Mutations in a nanobody directed at the ribonuclease VapC

The target is ribonuclease VapC from Verrucomicrobiota, possibly a single domain of it.

Target sequence: MSKDLLLDTSVVIGHLRGSIDVLALANHQEELFLPLVALGELYKGALASNRPEHNRREIDDFLLIAGLLHPDSATADAYAYISVQLKCKGVPIPENDIWIAAVALECNMPLATRDAHFRKVDGLELIFW

Starting nanobody, numbered sequentially along the chain: QVQLQESGGGLVQPGGSLRLSCAASGSVKTIFVMGWYRQVPGKERELVATINNDGTTDFADSARGRFTISRGNAKNTVYLQMNNLKPEDTAVYYCWSKRLGLRGKETWGQGTQVTVSS

Here is the predicted structure of the unmutated complex.
């Protein structure tokens, strides 16, 4: 059974720069989702770039093909679980990555990423692109 | 994946009322809109009512004024309150959802029978 995919910041950057084609890599029956935290990282990158308005428009156009997911209390529960798990293991990852993983676990959704940090999160299904 | 489970169908006399429930499970955060369709044997499913994730509702003409649709506290249960039921409301009622994203992938419940008969 095909599953919907959660995308992280690294995958969207790769898509916008042309190094990967998210639509070609995804099964056409899968829906694509982007967590709000990843959108924040993309907007931050656009503001810091030499073409902030152009890069913002490209990000906004990407939201035409990916559904935006907002955190809620169920996301916070998953975040807390992952945070304690990683602390007990002594293998921290960046805070934004914990929030992205929380959405993936909450939704039982594979995470498409280029970032090996996510291997440290137990129970997370990963697809490296 | 999203799964949908209906309940609340049954036999009711004309003029009566019935409330259908639909519980969504799985990746419920991805749902954009939920609602109800109904199907009379030999005919295509037809829309009855929808409720978006922002609370906006819509109704088919045949349901407007007699039916209401609402969402439970956790937003993953949807209710269809059916009042002043008529024999022509007899059908299998299906819970339905559409997800966020480009493809708008749909999910259907198994259906619950509503029979309006004296």
């Amino acid at each position: 059974m095909s599953k919907d995919l959660l995308l992280d910041t690294s995958v969207v950057i790769g898509h916008l720069r042309g190094s990967i084609d998210v639509l070609a890599l995804a099964n056409h029956q899968e829906e694509l989702f982007l967590p709000l935290v990843a959108l924040g990282e993309l907007y931050k990158g656009a503001l810091a770039s030499n073409r902030p308005e152009h890069n913002r428009r490209e990000i906004d156009d990407f939201l035409l093909i990916a559904g935006l997911l907002h955190p809620d209390s169920a996301t916070a529960d998953a975040y807390a679980y992952i945070s304690v798990q990683l602390k007990c293991k002594g293998v921290p990852i960046p805070e934004n990555d914990i929030w992205i993983a929380a959405v993936a676990l909450e939704c039982n959704m594979p995470l498409a990423t280029r970032d090996a940090h996510f291997r440290k999160v137990d129970g997370l299904e990963l697809i490296f692109w | 994946q999203v799964q949908l489970q209906e309940s609340g169908g049954g036999l009711v006399q004309p003029g009566g009322s019935l409330r259908l429930s639909c519980a969504a499970s799985g990746s419920v955060k991805t749902i954009f809109v939920m609602g109800w369709y109904r199907q009379v044997p030999g005919k295509e499913r037809e829309l009855v009512a929808t409720i978006n994730n922002d609370g906006t509702t819509d109704f088919a003409d045949s349901a407007r004024g007699r039916f209401t649709i609402s969402r439970g506290n956790a937003k993953n249960t949807v209710y269809l309150q059916m009042n002043n039921l008529k024999p022509e409301d007899t059908a299998v009622y299906y819970c339905w959802s559409k997800r966020l994203g480009l493809r708008g992938k749909e999910t259907w419940g198994q259906g619950t029978q509503v029979t309006v008969s004296s």

All structures and binding outcomes here are computed predictions, with no experimental measurements behind them.

With S27N and L100K, the binder is predicted to hold the target more firmly than the starting design does. In CDR1, N27 keeps the serine's packing against target C107 and adds a hydrogen bond to its backbone. In CDR3, L100 only grazes the target, whereas K100 hydrogen-bonds to the backbone of target L68. Binder T30 loses contact with target L69. Either new bond could explain the gain, and both mutations pass into the new parent.

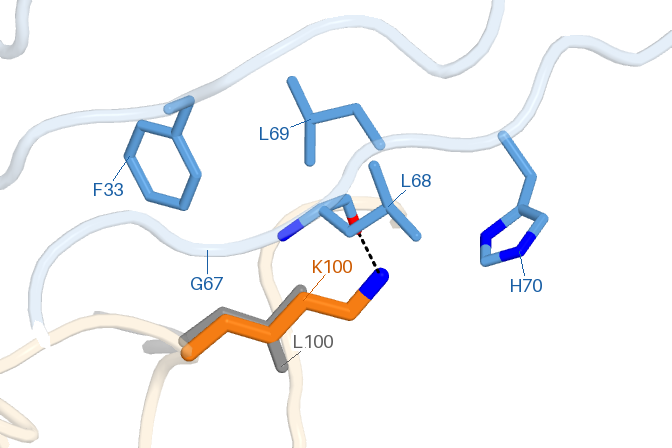
L100K beside target F33 and G67 to H70, with the old side chain in gray, the new one in orange and target residues in blue. These views use one predicted model apiece and draw its polar contacts as dashes; the text goes by what most predictions agree on, which may be fewer bonds.

The R99S variant is predicted to engage the target more strongly than the parent. CDR3 residue R99 forms a salt bridge with target D4, while the small serine just brushes target E31 and F33. Binder K105 takes over the bridge, giving up its packing on target Q29, and binder L102 gains contact with target L23. Removing the arginine may let the loop settle better while D4 keeps a positive partner. R99S is retained.

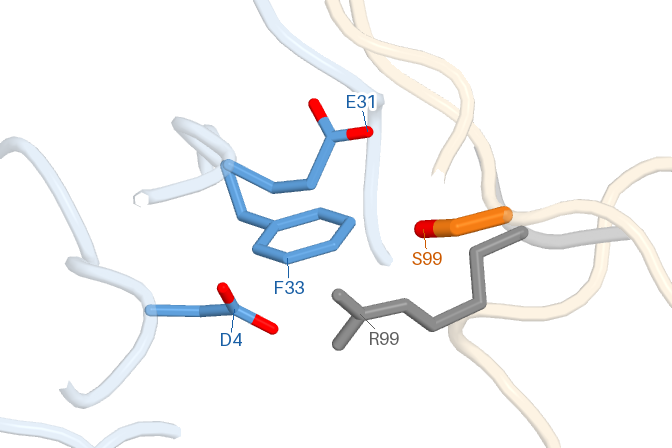
R99S with target D4, E31 and F33.

With the parent as the baseline, N52S, L102K and R103I together leave predicted affinity about level. Position 52, in CDR2, has no stable target contact with either residue. Like the leucine, K102 packs on target L23 and I65; it adds L32 and trades a backbone bond with I65 for bonds to E30 and E31. I103 still packs along target Q29 to E31 but lacks the arginine's hydrogen bonds to the target backbone. Gains and losses may cancel, and the parent is unchanged.

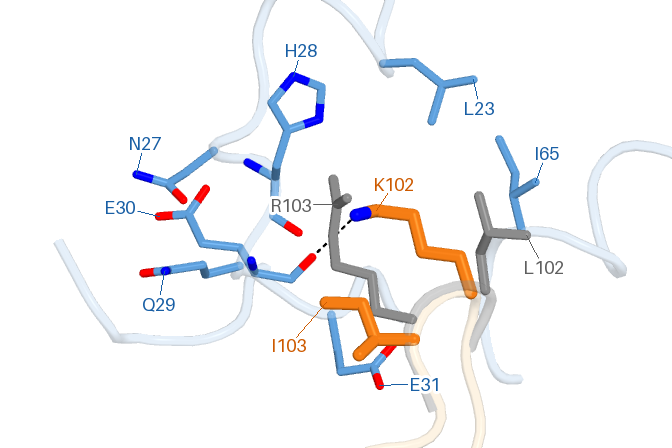
R103I and L102K with target L23, N27 to E31 and I65.

When R103H is modeled, the stability of the complex is essentially unaffected. Histidine preserves hydrogen bonds to the backbone of target H28 and E30, along with packing on H28 and E31. The bond to target N27 and packing on Q29 and E30 disappear, as does the contact of binder L102 with target L23. The arginine's full reach therefore appears dispensable, but the mutation is not adopted.

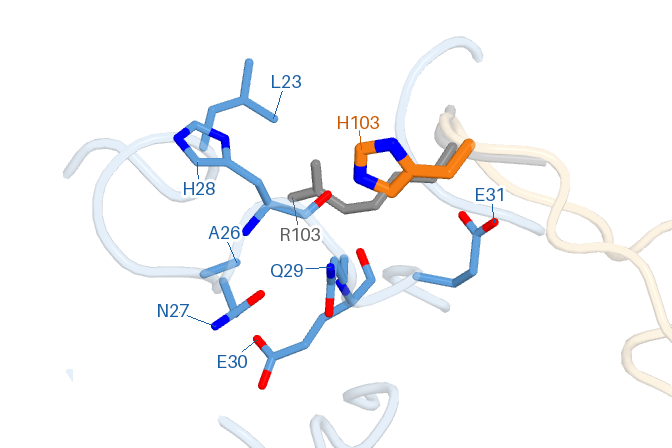
R103H with target L23 and A26 to E31.

The G101W change seems to hurt predicted binding severely. The CDR3 glycine lies in light contact with target E31 and I65 to G67, and the tryptophan variant cannot be placed reliably on the target. There may be no room for an indole ring, or the loop may need glycine's flexibility. G101 stays.

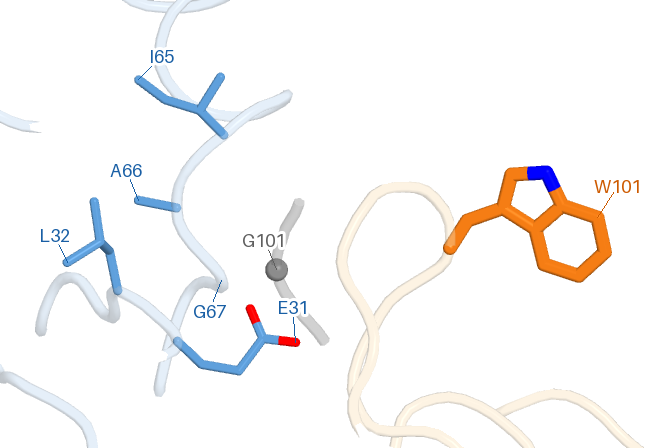
G101W overlaid on the parent's pose, with target E31, L32 and I65 to G67.

For the K100F variant, the predicted strength of binding shrinks sharply. Phenylalanine packs on target G67 but cannot replace the lysine's hydrogen bond to the L68 backbone, and binder L102 loses contact with target L23. This site appears to favor a suitably placed hydrogen-bond donor over hydrophobic bulk, and the parent keeps K100.

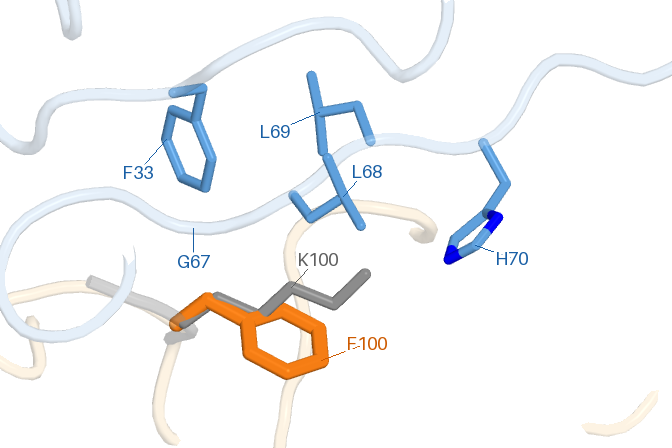
K100F with target F33 and G67 to H70.

With N52S alone, the binder is predicted to hold the target about as firmly as the parent does. Neither asparagine nor serine makes a lasting contact from this CDR2 position, which fits the neutral result. The parent remains as it is.

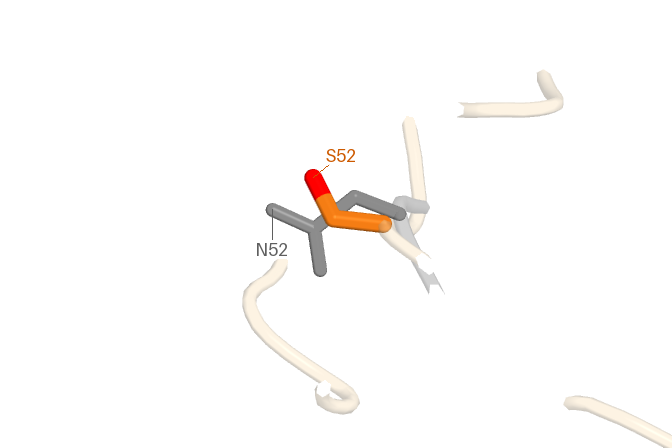
N52S, with no target residue near enough to be drawn.

The variant carrying K100R and G101T is predicted to engage the target far less strongly than the parent. R100 keeps the positive charge but loses the bond to target L68 and only skims A66 and G67. T101 packs on target E31 and F33 and hydrogen-bonds to E31. Binder S99 also gains a bond to that glutamate, while binder R103 loses its bond and packing there. The added contacts may come at the cost of the loop's fit, although neither mutation can be blamed individually. Both are discarded.

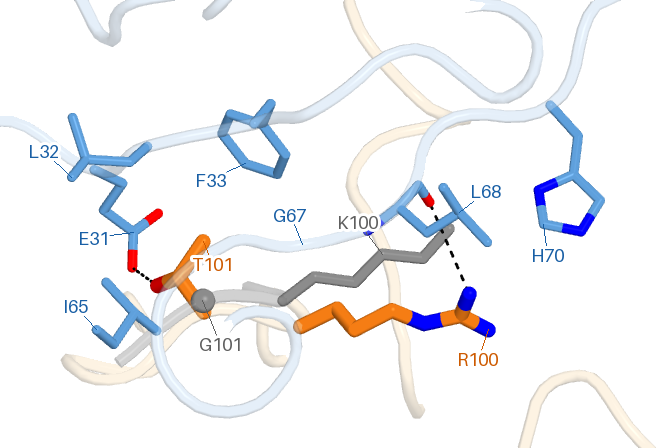
G101T and K100R with target E31 to F33, I65, G67, L68 and H70.

Relative to the parent, R103E greatly lowers predicted affinity. The glutamate retains only a main-chain hydrogen bond and packing with target E31, losing the arginine's contacts with target N27 to E30. Binder S99 gains a bond to E31, and binder L102 leaves target L23. A negative charge is probably unwelcome beside target E30 and E31, and the lost contacts may add to the cost. The mutation is dropped.

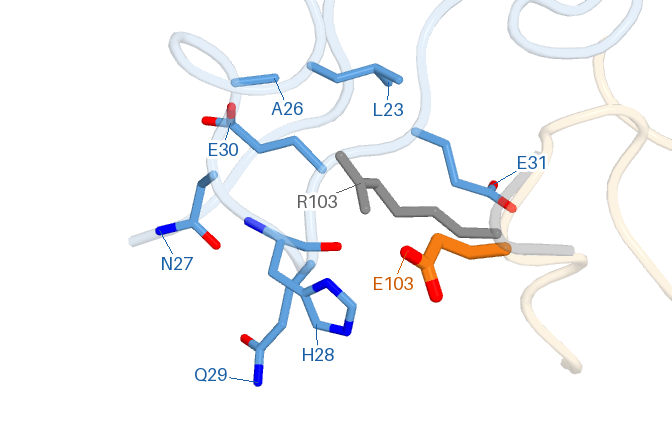
R103E with target L23 and A26 to E31.

When L102V is modeled, the complex is destabilized. The shorter valine still packs on target I65 but does not reach L23, and its main chain bonds to target E31 instead of I65. Leucine may fill this hydrophobic patch better, but the L23 contact also vanishes in R103H at no evident cost, so the contacts do not fully explain the result. L102 is kept.

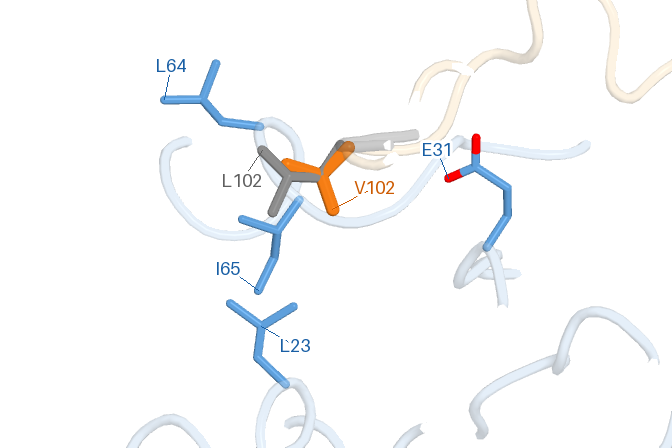
L102V with target L23, E31, L64 and I65.

The combination of F32N, N52S and R103I seems to help predicted binding. Binder positions 32, in CDR1, and 52 make no consistent target contact before or after. I103 gives up the arginine's bonds to the backbone of target N27, H28 and E30, but keeps its main-chain bond to E31 and packs on Q29 to E31, presumably against their aliphatic portions. Binder K105 regains packing on target Q29, and binder L102 loses target L23. These contacts offer no clear reason for the gain. N52S is neutral alone, but F32N and R103I are not tested singly, so neither can take the credit. All three enter the parent.

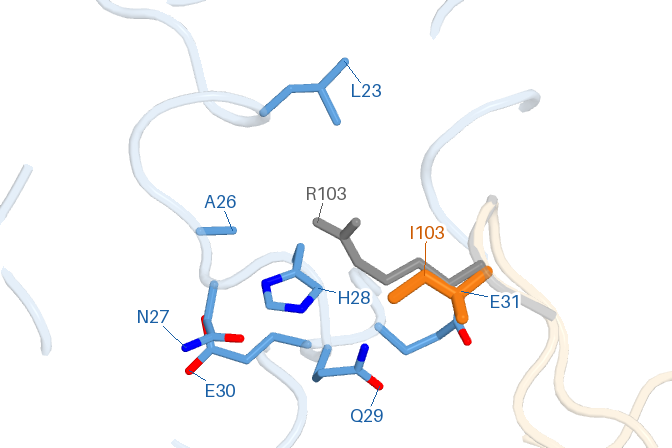
R103I with target L23 and A26 to E31.

For the I103V and G104D variant, the predicted strength of binding falls steeply. V103 keeps its contacts with target E31 but no longer packs on Q29 or E30. D104 preserves the glycine's main-chain bond to E31 while placing a carboxylate close to that acidic side chain. Binder K105 shifts its packing from target Q29 to D4 and E31, and binder S99 bonds to E31. Charge repulsion and reduced packing are both plausible causes, and neither mutation is kept.

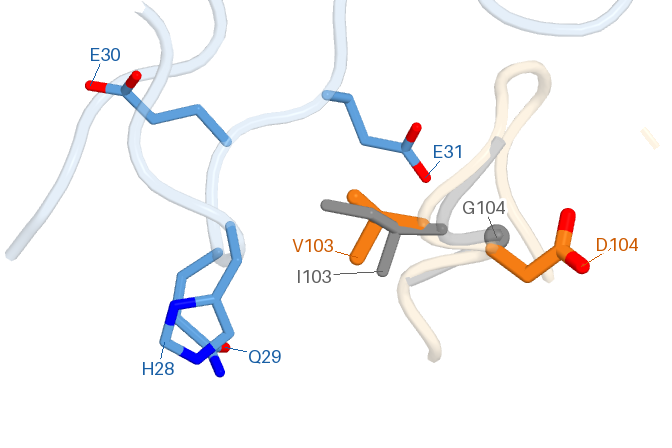
I103V and G104D with target H28 to E31.

With N27S and I103S, the binder is predicted to hold the target much less firmly. Binder S27 still touches target C107 but loses the hydrogen bond to its backbone. S103 adds a bond to target E31 in place of the isoleucine's packing along Q29 to E31. Binder L102 loses its bond to E31, and binder K105 its contacts with Q29. New contacts from binder K29 to target H70 and E106, and from binder S99 to E31, evidently do not compensate. Either serine may be too short for its site, and the parent stands.

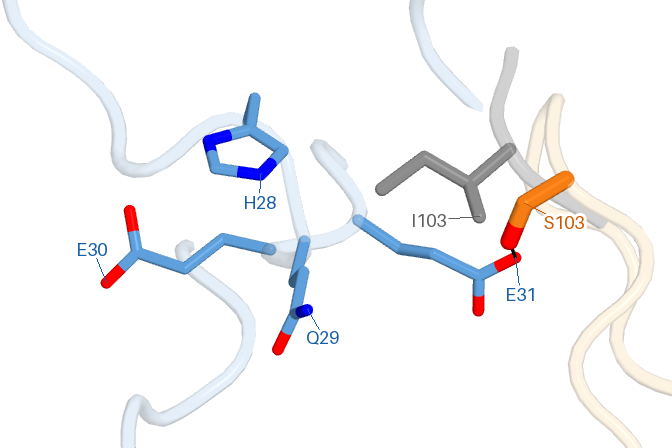
I103S with target H28 to E31.

The variant with I103N, G104R and K105R is predicted to engage the target far more weakly than the parent. N103 hydrogen-bonds to the backbone of target H28 and E30 but packs only on E31. R104 shows just the main-chain bond to E31 that glycine already makes. R105 keeps the salt bridge with target D4 and the bonds to Q29 and E31, but packs on E31 instead of Q29. Binder S99 again bonds to E31. With the polar contacts largely intact, the cause is unclear, though lost packing or loss of the flexible glycine could contribute. None is carried forward.

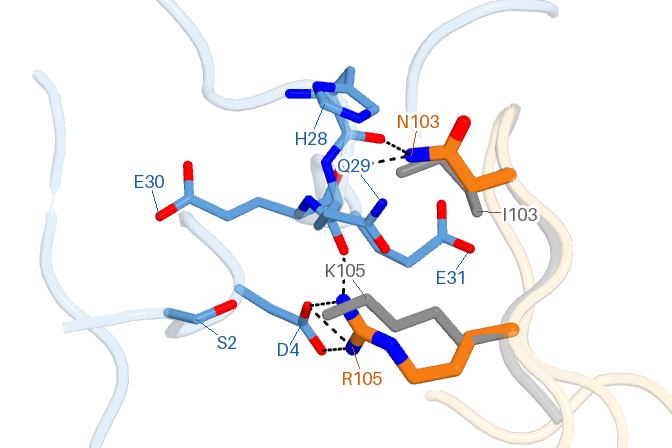
K105R and I103N with target S2, D4 and H28 to E31.

Against the parent, N27D, K100D and L102F together lower predicted affinity markedly. The parent's N27 and K100 hydrogen-bond to the backbone of target C107 and L68, and its L102 packs on target I65, but the variant yields no dependable binding pose. Aspartate side chains cannot ordinarily donate hydrogen bonds, and phenylalanine may crowd the I65 patch. The effects cannot be separated, and the parent is retained.

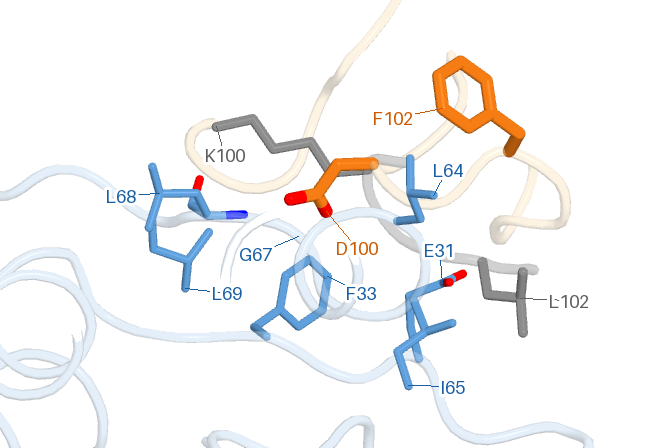
L102F and K100D overlaid on the parent's pose, with target E31, F33, L64, I65 and G67 to L69.

The best design overall carries S27N, F32N, N52S, R99S, L100K and R103I. It is predicted to bind far better than the starting nanobody, with a confidently modeled interface.

Final sequence: QVQLQESGGGLVQPGGSLRLSCAASGNVKTINVMGWYRQVPGKERELVATISNDGTTDFADSARGRFTISRGNAKNTVYLQMNNLKPEDTAVYYCWSKSKGLIGKETWGQGTQVTVSS

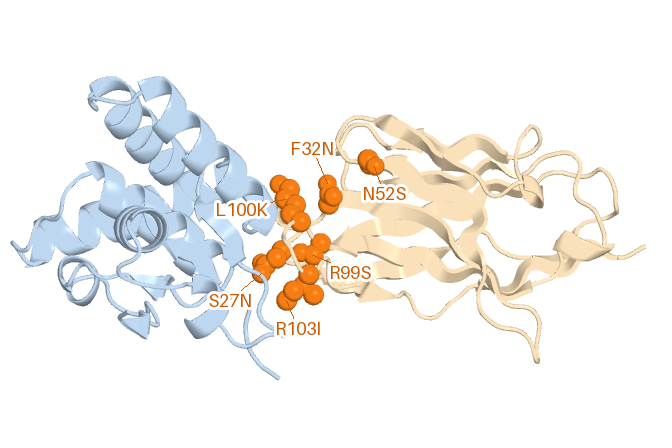
The final complex, with the target in pale blue, the binder in pale orange and side chains that differ from the start as orange spheres.

The predictions favor a binder that grips this target through CDR1 and CDR3. In CDR1, N27 bonds to the backbone of target C107, K29 forms salt bridges with target D72 and E106, and T30 packs on target F33, although the last two are never varied. In CDR3, the main chain of residues 102 to 105 hydrogen-bonds to target E31. The favored side chains are serine over arginine at 99, lysine at 100 to reach the target L68 backbone, leucine over valine at 102 against target I65, and lysine at 105 to pair with target D4. Position 103 accommodates isoleucine, arginine or histidine, each of which packs on the target's H28 to E31 loop beyond E31 alone.

The predictions argue against aromatic residues at binder positions 100 and 101 and against acidic residues near target E30 and E31. Glycine is the safest choice at 101 and 104, and shorter side chains at 103 fare poorly, though most of that evidence comes from combined mutations. Extra hydrogen bonds to target E31 do not by themselves signal better predicted binding.